Nanobody variants against a NifB/NifX family protein

The target was a NifB/NifX family molybdenum-iron cluster-binding protein from Desulfobacterales, possibly a single domain of it. Its site was a largely helical surface, and the binder was a 113-residue nanobody. Every structure and effect below came from computational prediction, and none was confirmed by experiment.

Target sequence: MRVAVAVWKDRISPVFDVSRDILVLDIENGIITGKHGERFASDNSAHKLTRLAELRVQKLICGAISQPLADMLTSNGIKTLSFIAGGIEEVIAAYLAGNLPNPALSMPGCCSRRRRSRREVGLGRYRKNTWDTGETTNQKDK

Starting nanobody: QVQLVESGGGLVQPGRSLRLSCAASGYDLVFYAMAWYRQAPGKQRELVASINFLGRTDYADSVKGRFTISRDNGKNTVYLQMNSLKPEDTAVYYCNVRYLDYWGQGTQVTVSS

Modelled complex:
């Protein structure tokens, strides 16, 4: 299984939409069998999607992410564990132990509200609030 | 707001062809994987075909060689070409953004001798 972790220095990057550095992990039977760094050439969402697909990434661990970019990744088979916060080693250890998401490693006040049943009442479209989420996430980077 | 609208369904005789269309509005499909599902009465909804943003396709075994999924990003539309139709292809066909809860209303395909 190949997992990407959005990183900034020694921590999970706060906002994936503007993150350039990822740590790529190969995981077999709960054990890291390989890891290497990769760097995006730009913040462009299409570039990031294409690069993650080329790397054969199956899962992304990140902080905040805009709804359009999350939807692009999800629809193309890249699962996201978003709104994660903490040191890289701590987050990776929690992931390997099956302990993500975890309140101790979650960004304050952010969570996904996407549920199938809510989509069917129409109000779910408004709950996507991709622009409001992006605005709130960008403020956290400051 | 995503709206997916299917069209092209109808009643046809076995062995004939239909082409389904799924047009999107409020949403640019170019970087999303898209899928067709179908649901016959009393049966679970099943994946028929999918196409990712790079144009890579996948098909249910029951339709391989007969059905072709394609996309026209200039028209923001996804197609399902259904050849050599059989009575067991009778179902409501749904367009979907793969793995997400974005669905069209469905279009009925009936294959009856």
């Amino acid at each position: 299984m190949r997992v990407a972790v959005a990183v900034w220095k020694d921590r999970i990057s706060p906002v994936f939409d503007v993150s350039r550095d990822i740590l790529v992990l190969d995981i077999e039977n709960g054990i890291i069998t390989g890891k290497h760094g990769e760097r995006f050439a730009s913040d462009n969402s299409a570039h990031k999607l294409t690069r993650l697909a080329e790397l054969r990434v199956q899962k992304l661990i990140c902080g905040a992410i805009s709804q359009p970019l999350a939807d692009m990744l999800t629809s193309n088979g890249i699962k996201t564990l978003s709104f994660i916060a903490g040191g890289i080693e701590e987050v990776i250890a929690a992931y390997l132990a099956g302990n993500l998401p975890n309140p101790a490693l979650s960004m304050p006040g952010c969570c996904s509200r996407r549920r199938r049943s809510r989509r069917e009442v129409g109000l779910g479209r408004y709950r996507k609030n991709t622009w409001d989420t992006g605005e709130t996430t960008n403020q956290k980077d400051k | 707001q995503v709206q997916l609208v299917e069209s092209g369904g109808g009643l046809v005789q076995p062995g004939r062809s239909l082409r389904l269309s799924c047009a999107a509005s409020g949403y640019d499909l170019v970087f999303y994987a898209m899928a067709w599902y179908r649901q016959a009465p009393g049966k679970q909804r099943e994946l028929v075909a999918s196409i990712n943003f790079l144009g890579r396709t996948d098909y249910a075994d029951s339709v391989k060689g007969r059905f072709t999924i394609s996309r026209d990003n200039g028209k923001n539309t996804v197609y399902l070409q259904m050849n050599s139709l059989k009575p067991e292809d009778t179902a409501v066909y749904y367009c979907n953004v793969r793995y997400l809860d974005y669905w069209g209303q469905g279009t009925q395909v009936t294959v009856s001798s």

Residues were numbered sequentially along each chain, without an antibody numbering scheme. At the start, the binder's Phe31 (CDR1) and Phe53 (CDR2) covered a mostly nonpolar target patch formed by Ala46, Leu49, Thr50, Ala53 and Met72. The backbones of binder residues 31, 33 and 53 hydrogen-bonded to the target's Ser75 or Asn76, while CDR3 lay along the target's Asp71, Thr74, Ser75 and Gly77. Each variant was made from, and compared with, the incumbent, the best design up to that point. Only a variant that ranked better replaced it.

1. Tyr27Phe left computed binding about level. This CDR1 tyrosine had only grazed the target's Asp71, and the phenylalanine found no lasting contact in a shifted pose. The hydroxyl apparently contributed little here, and the starting design remained the incumbent.

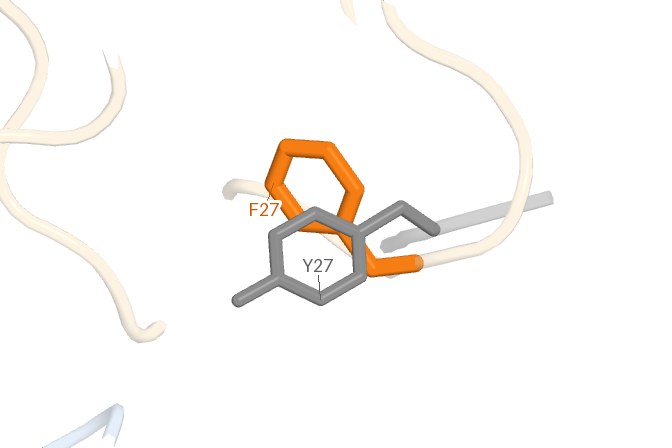
Tyr27Phe, with the old side chain in gray and the new in orange; target residues, blue in these close-ups, are too distant to be drawn here. The close-ups each come from a single predicted structure, whose polar contacts are dashed; a bond that most other predictions lack is treated as absent in the text.

2. Ala33Asn/Phe53Val ranked worse. In CDR1, Asn33 made the same contacts with the target's Ser75 and Asn76 as the alanine had. In CDR2, the short valine still reached the target's Leu49 and Asn76 but gave up Thr50 and Ala53, the last of which the binder's Leu54 now touched. The binder's Tyr32 lost its hydrogen bond to the backbone of target Pro68, and the binder's Arg56 came near the target's own Arg56. Thinner nonpolar cover and charge repulsion were plausible costs, but neither edit could be blamed alone.

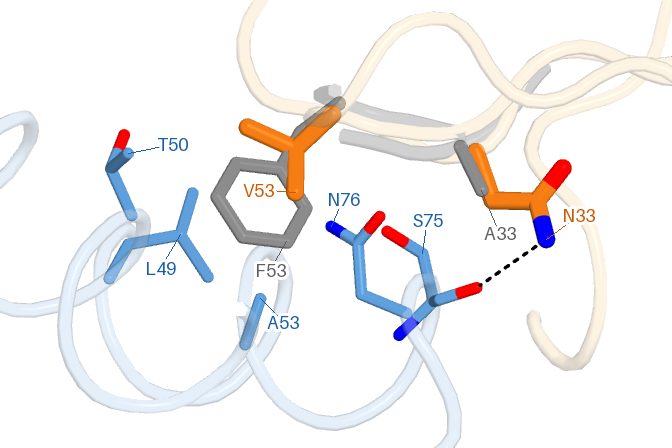
Ala33Asn/Phe53Val beside target Leu49, Thr50, Ala53, Ser75 and Asn76.

3. With Phe53Leu, the ranking was essentially unchanged. Leucine kept the contact with target Leu49 and the backbone hydrogen bond to Asn76, but let go of Thr50 and Ala53. The pose shifted, and the binder's Tyr32 and Tyr102 lost their hydrogen bonds to the target, while its Leu54 settled against target Ala53 and Glu54. That new packing may have offset the losses, suggesting that a sizeable aliphatic residue could stand in for the ring.

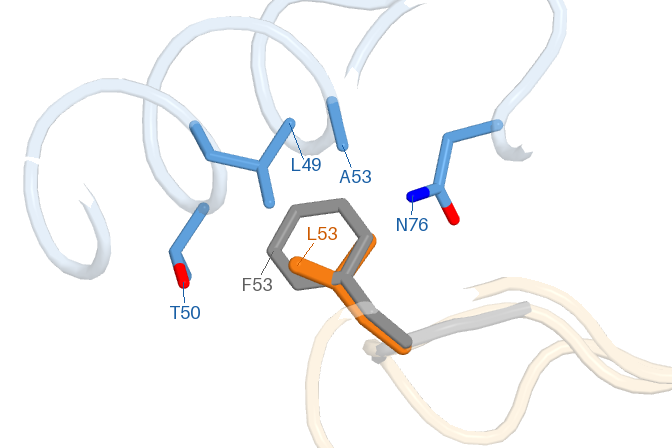
Phe53Leu with target Leu49, Thr50, Ala53 and Asn76.

4. Ala33Gly raised computed binding and became the incumbent. The alanine had rested against the target's Ser75 and Asn76, with a backbone hydrogen bond to Ser75 only. Glycine gave up that packing but, in a shifted pose, bonded through its backbone to both residues. Removing the methyl group probably let the main chain approach the end of this target helix more favorably.

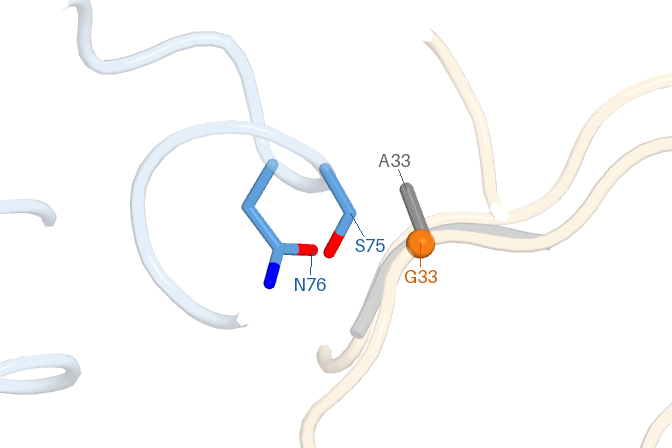
Ala33Gly next to target Ser75 and Asn76.

5. Tyr32Gly sent computed binding sharply down. The CDR1 ring had lain across the target's Asp71 and Met72, and without it the nanobody could not be placed reliably. The edit removed a broad packing surface and put a second glycine beside Gly33, which may also have made the loop too flexible.

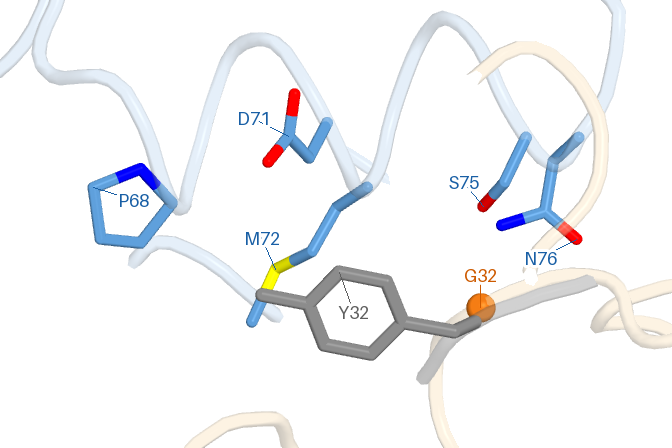
Tyr32Gly overlaid on the earlier pose, with target Pro68, Asp71, Met72, Ser75 and Asn76.

6. Phe53Pro/Leu100Asn ranked far worse. Phe53 had covered target Leu49, Thr50 and Ala53, and Leu100 in CDR3 had leaned on target Asp71 and Thr74. The variant yielded no dependable complex, so its new contacts were unknown. Proline restricts the backbone and lacks an amide hydrogen, while asparagine is a polar substitute for a greasy side chain. Either could have been responsible.

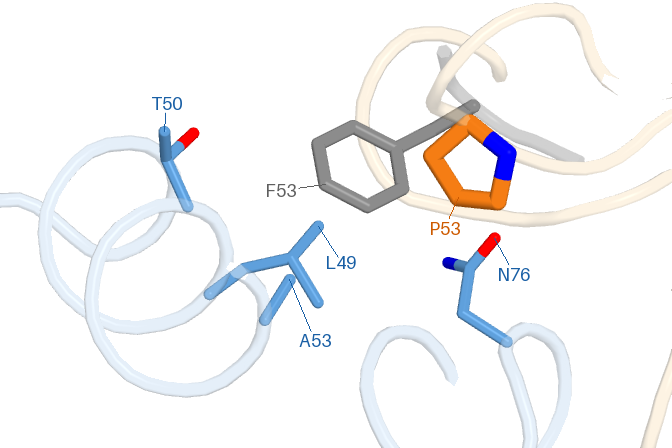
Phe53Pro overlaid on the earlier pose, with target Leu49, Thr50, Ala53 and Asn76.

7. Asn52Leu/Phe53Leu made no appreciable difference to the ranking. In CDR2, Asn52 had only brushed the target's Asn76, whereas Leu52 pressed against it. Leu53 held target Leu49, Thr50 and Ala53, and the binder's Leu54 again met target Ala53 and Glu54. Against these contacts, the binder's Gly33 lost its bond to Asn76, and the Arg56 side chains of the two proteins drew close. Gains and losses seemed to cancel, and the edits were not kept.

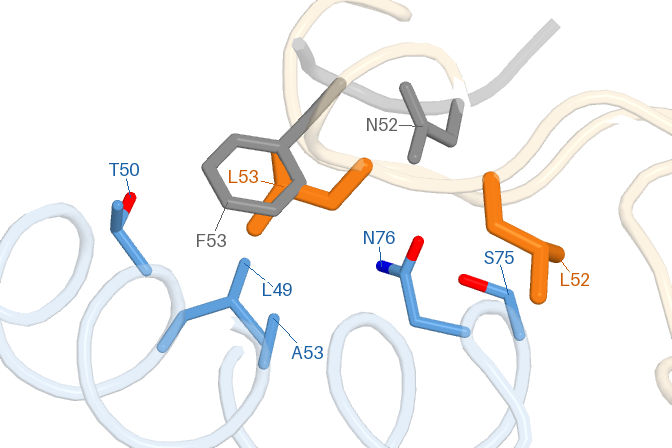
Asn52Leu/Phe53Leu with target Leu49, Thr50, Ala53, Ser75 and Asn76.

8. For Phe53Leu/Leu100Phe, computed binding held steady. Leu53 yielded target Ala53 to the binder's Leu54, and the binder's Arg56 hydrogen-bonded to the backbone of that alanine. Phe100 added target Ser75 to the leucine's contacts with Asp71 and Thr74. In the shifted pose, however, the binder's Tyr99 left target Gly77 and its Tyr102 lost the bond to Asp71. The larger ring appeared to rearrange contacts more than improve them, and the Ala33Gly design stayed in place.

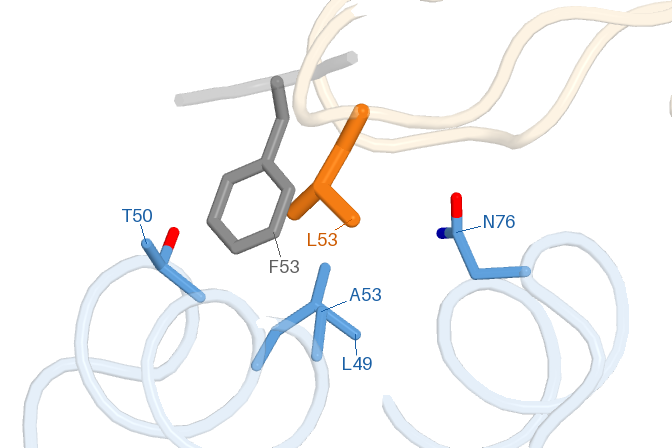
Phe53Leu, one edit of the pair, with target Leu49, Thr50, Ala53 and Asn76.

9. Phe31Tyr/Tyr102Val ranked better, and both edits were carried forward. Tyr31 reproduced the phenylalanine's contacts with target Ala46, Leu49 and Met72 and its backbone bond to Asn76. At the end of CDR3, Val102 gave up the tyrosine's hydrogen bond to target Asp71 and instead met Leu123 and Tyr126, in a loop toward the target's C-terminus. The pose shifted, and the binder's Val2, Tyr27 and Tyr32 also closed around Leu123. This new hydrophobic cluster was a likely source of the gain, although neither edit was tested alone.

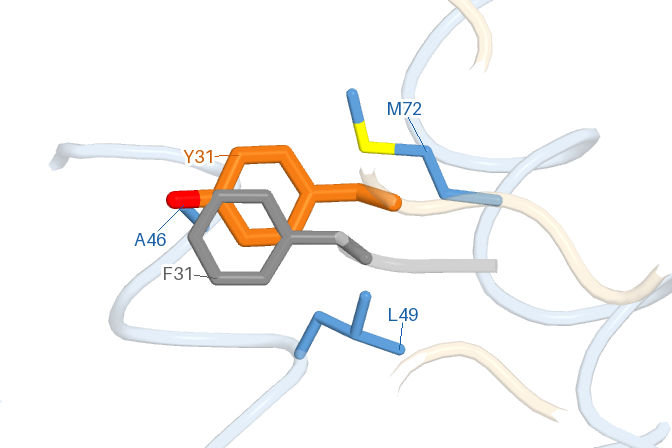
Phe31Tyr, one edit of the pair, with target Ala46, Leu49 and Met72.

10. Computed binding fell steeply with Asn52Leu. Leucine again turned a glancing contact with target Asn76 into a firm one, but the pose moved and the binder's Val2, Tyr27 and Tyr32 all lost target Leu123. The same edit had been tolerated in variant 7, alongside Leu53 and before that cluster existed. Its cost therefore seemed to depend on context, perhaps because it disturbed the orientation needed to reach the loop.

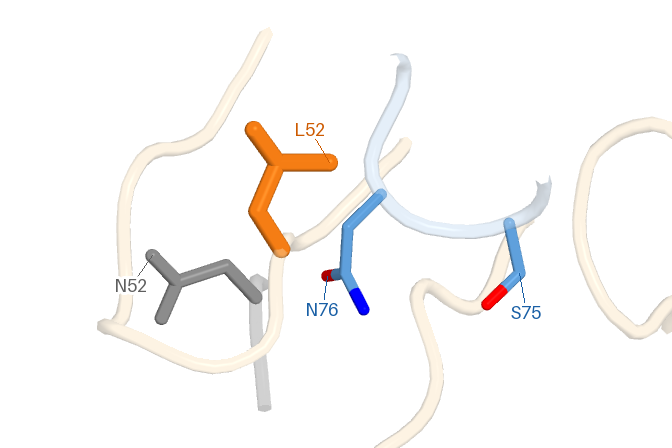
Asn52Leu beside target Ser75 and Asn76.

11. Phe53Asn/Arg98Gln ranked much worse, and its placement on the target was too uncertain to interpret. Asparagine put a small polar group where the ring had covered target Leu49, Thr50 and Ala53. Glutamine shortened and neutralized a CDR3 side chain that had rested on target Ser75. A polar residue was presumably a poor match for the nonpolar patch, but the two effects could not be separated.

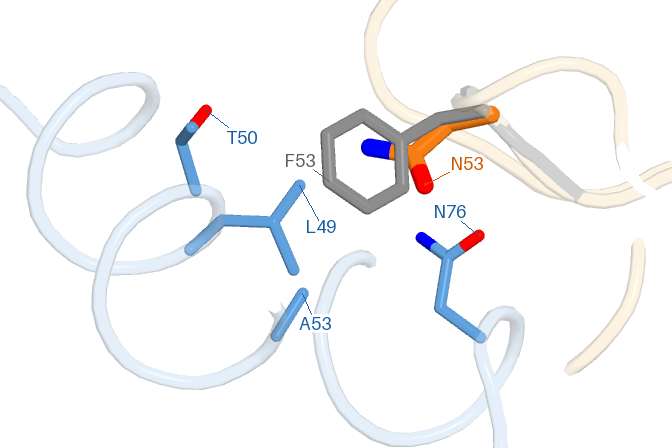
Phe53Asn overlaid on the earlier pose, with target Leu49, Thr50, Ala53 and Asn76.

12. Leu100Phe lowered computed binding. The ring kept target Asp71 and Thr74 and added Ser75, Leu123 and Tyr126, while the binder's Asp101 formed a main-chain hydrogen bond with target Arg125. As in variant 8, the binder's Tyr99 lost target Gly77. The contacts did not readily explain the decline, and a wider footprint was evidently no guarantee of a better fit.

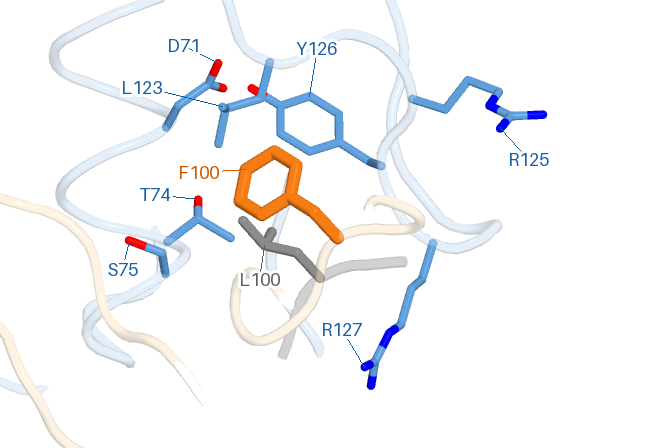
Leu100Phe with target Asp71, Thr74, Ser75, Leu123, Arg125, Tyr126 and Arg127.

13. Val97Leu also ranked worse. The valine at the base of CDR3 had touched target Leu123, but the longer leucine made no stable contact with the target. The pose shifted, and the binder's Val2, Tyr27 and Tyr32 lost Leu123 too. An extra carbon and different branching may have spoiled the space that received the target's leucine.

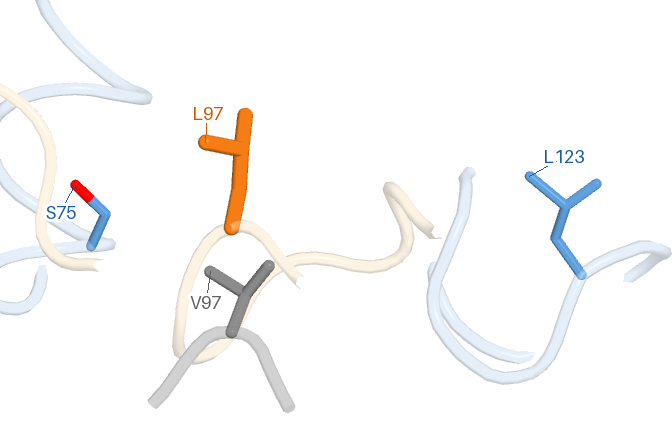
Val97Leu near target Ser75 and Leu123.

14. Asn52Leu/Leu100Phe produced a large drop in computed binding. Leu52 pressed on target Asn76, and Phe100 spread over the same residues as in variant 12. In a shifted pose, the binder's framework Tyr37 hydrogen-bonded to target Arg127, and its Arg98 to the backbone of Ser75. However, the binder's Gly33 lost its bond to Asn76, and its Phe53 withdrew from target Ala53 and the packing against Asn76. Each edit had already hurt this incumbent alone, and the new peripheral contacts apparently could not repay the central losses.

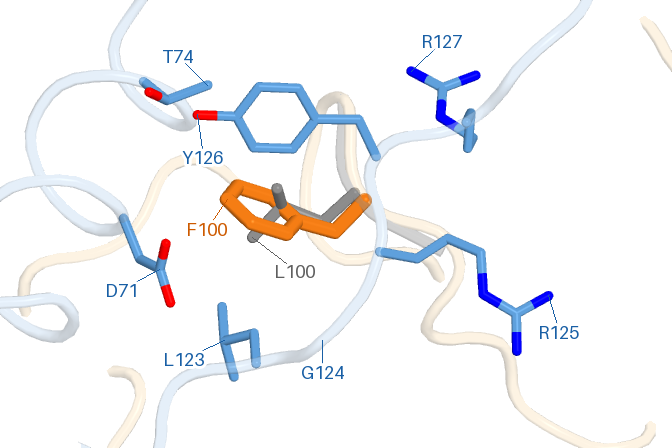
Leu100Phe, one edit of the pair, with target Asp71, Thr74 and Leu123 through Arg127.

15. Phe53Asn/Tyr99Gly came out far worse in the ranking. Asn53 kept target Leu49 and Asn76 but not Thr50 or Ala53. In CDR3, Tyr99 had spanned target Thr74, Ser75 and Gly77, whereas glycine scarcely reached Thr74. As the pose moved, the binder's Tyr31 lost target Leu49 and its Tyr32 lost the bond to Pro68. Binder Leu54 and Arg56 picked up contacts around target Ala53, but removing both rings probably cost too much packing for these to compensate.

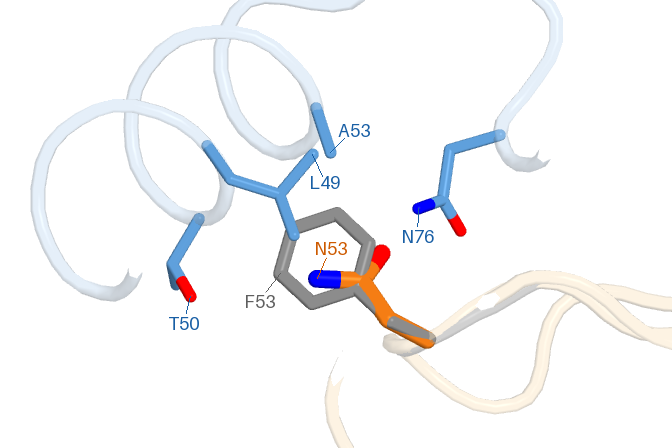
Phe53Asn, one edit of the pair, with target Leu49, Thr50, Ala53 and Asn76.

16. Computed binding went down with Asn52Leu/Val102Tyr. Leu52 again sat against target Asn76. The restored Tyr102 regained its hydrogen bond to target Asp71 in place of the valine's contacts with Leu123 and Tyr126, and the cluster around Leu123 dissolved as the pose shifted. Asn52Leu alone had broken that cluster and caused a larger drop, so this variant did not isolate the value of Val102.

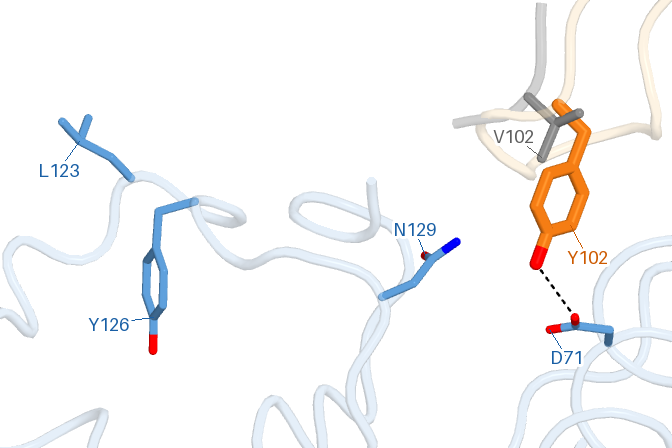
Val102Tyr, one edit of the pair, with target Asp71, Leu123, Tyr126 and Asn129.

17. Asp101Gln ranked far worse. This CDR3 aspartate had made only faint contact with target Tyr126 and Arg127, and glutamine made none that persisted. The pose changed, and the binder's Val2, Tyr27 and Tyr32 once more lost target Leu123. The aspartate may have attracted the arginine-rich loop or held CDR3 in shape, though its direct contacts were too slight to account for the effect.

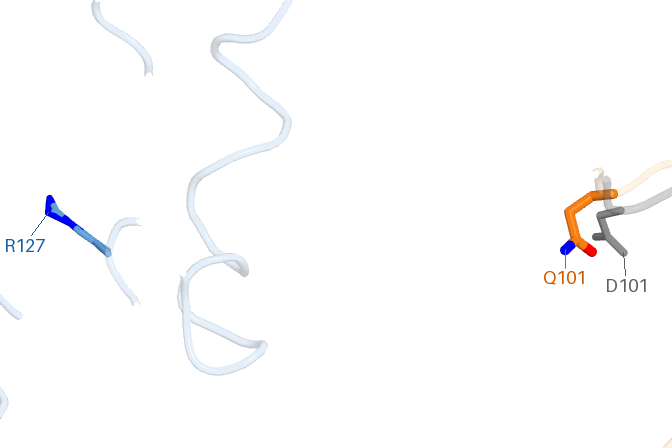
Asp101Gln beside target Arg127.

The best design overall was variant 9, carrying Phe31Tyr/Ala33Gly/Tyr102Val. It ranked far better than the start, and its interface was predicted with confidence.

Final nanobody: QVQLVESGGGLVQPGRSLRLSCAASGYDLVYYGMAWYRQAPGKQRELVASINFLGRTDYADSVKGRFTISRDNGKNTVYLQMNSLKPEDTAVYYCNVRYLDVWGQGTQVTVSS

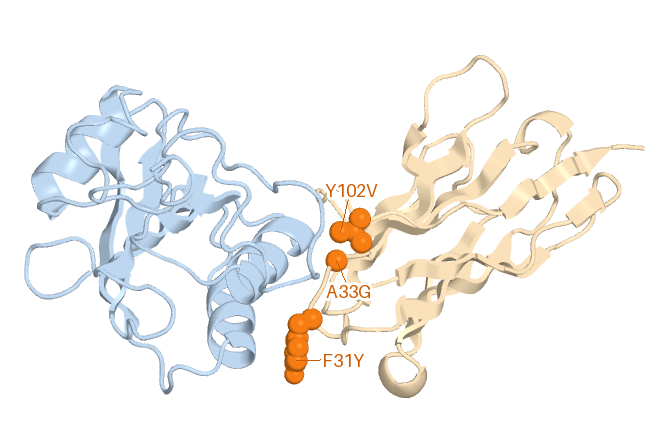
The final complex, with the target in pale blue, the binder in pale orange and the side chains changed from the start as orange spheres.

On the target's helical face, the predictions favored large, mostly nonpolar side chains. Binder position 31 carried an aromatic ring over target Ala46, Leu49 and Met72, and Tyr32 supplied another across target Asp71 and Met72. Position 53 suited phenylalanine, with leucine comparable in the earlier designs. Glycine was preferred to alanine at 33, where the backbone bonded to target Ser75 and Asn76. Binder Arg98, Tyr99 and Leu100 covered the neighboring stretch of the target, although only position 100 was tested alone.

The predictions also favored a hydrophobic cradle for the target's Leu123, built from binder Val2, Tyr27, Tyr32, Val97 and Val102, with Asn52 and Asp101 retained despite their faint contacts. In the final design they disfavored extra bulk at 52, 97 or 100 and glutamine at 101. Stripping the ring from 32 was costly, as was every pair of edits that put a small or polar residue at 53. Added contacts did not pay when they came at the expense of the Leu123 cluster or the backbone bonds at the target's Asn76.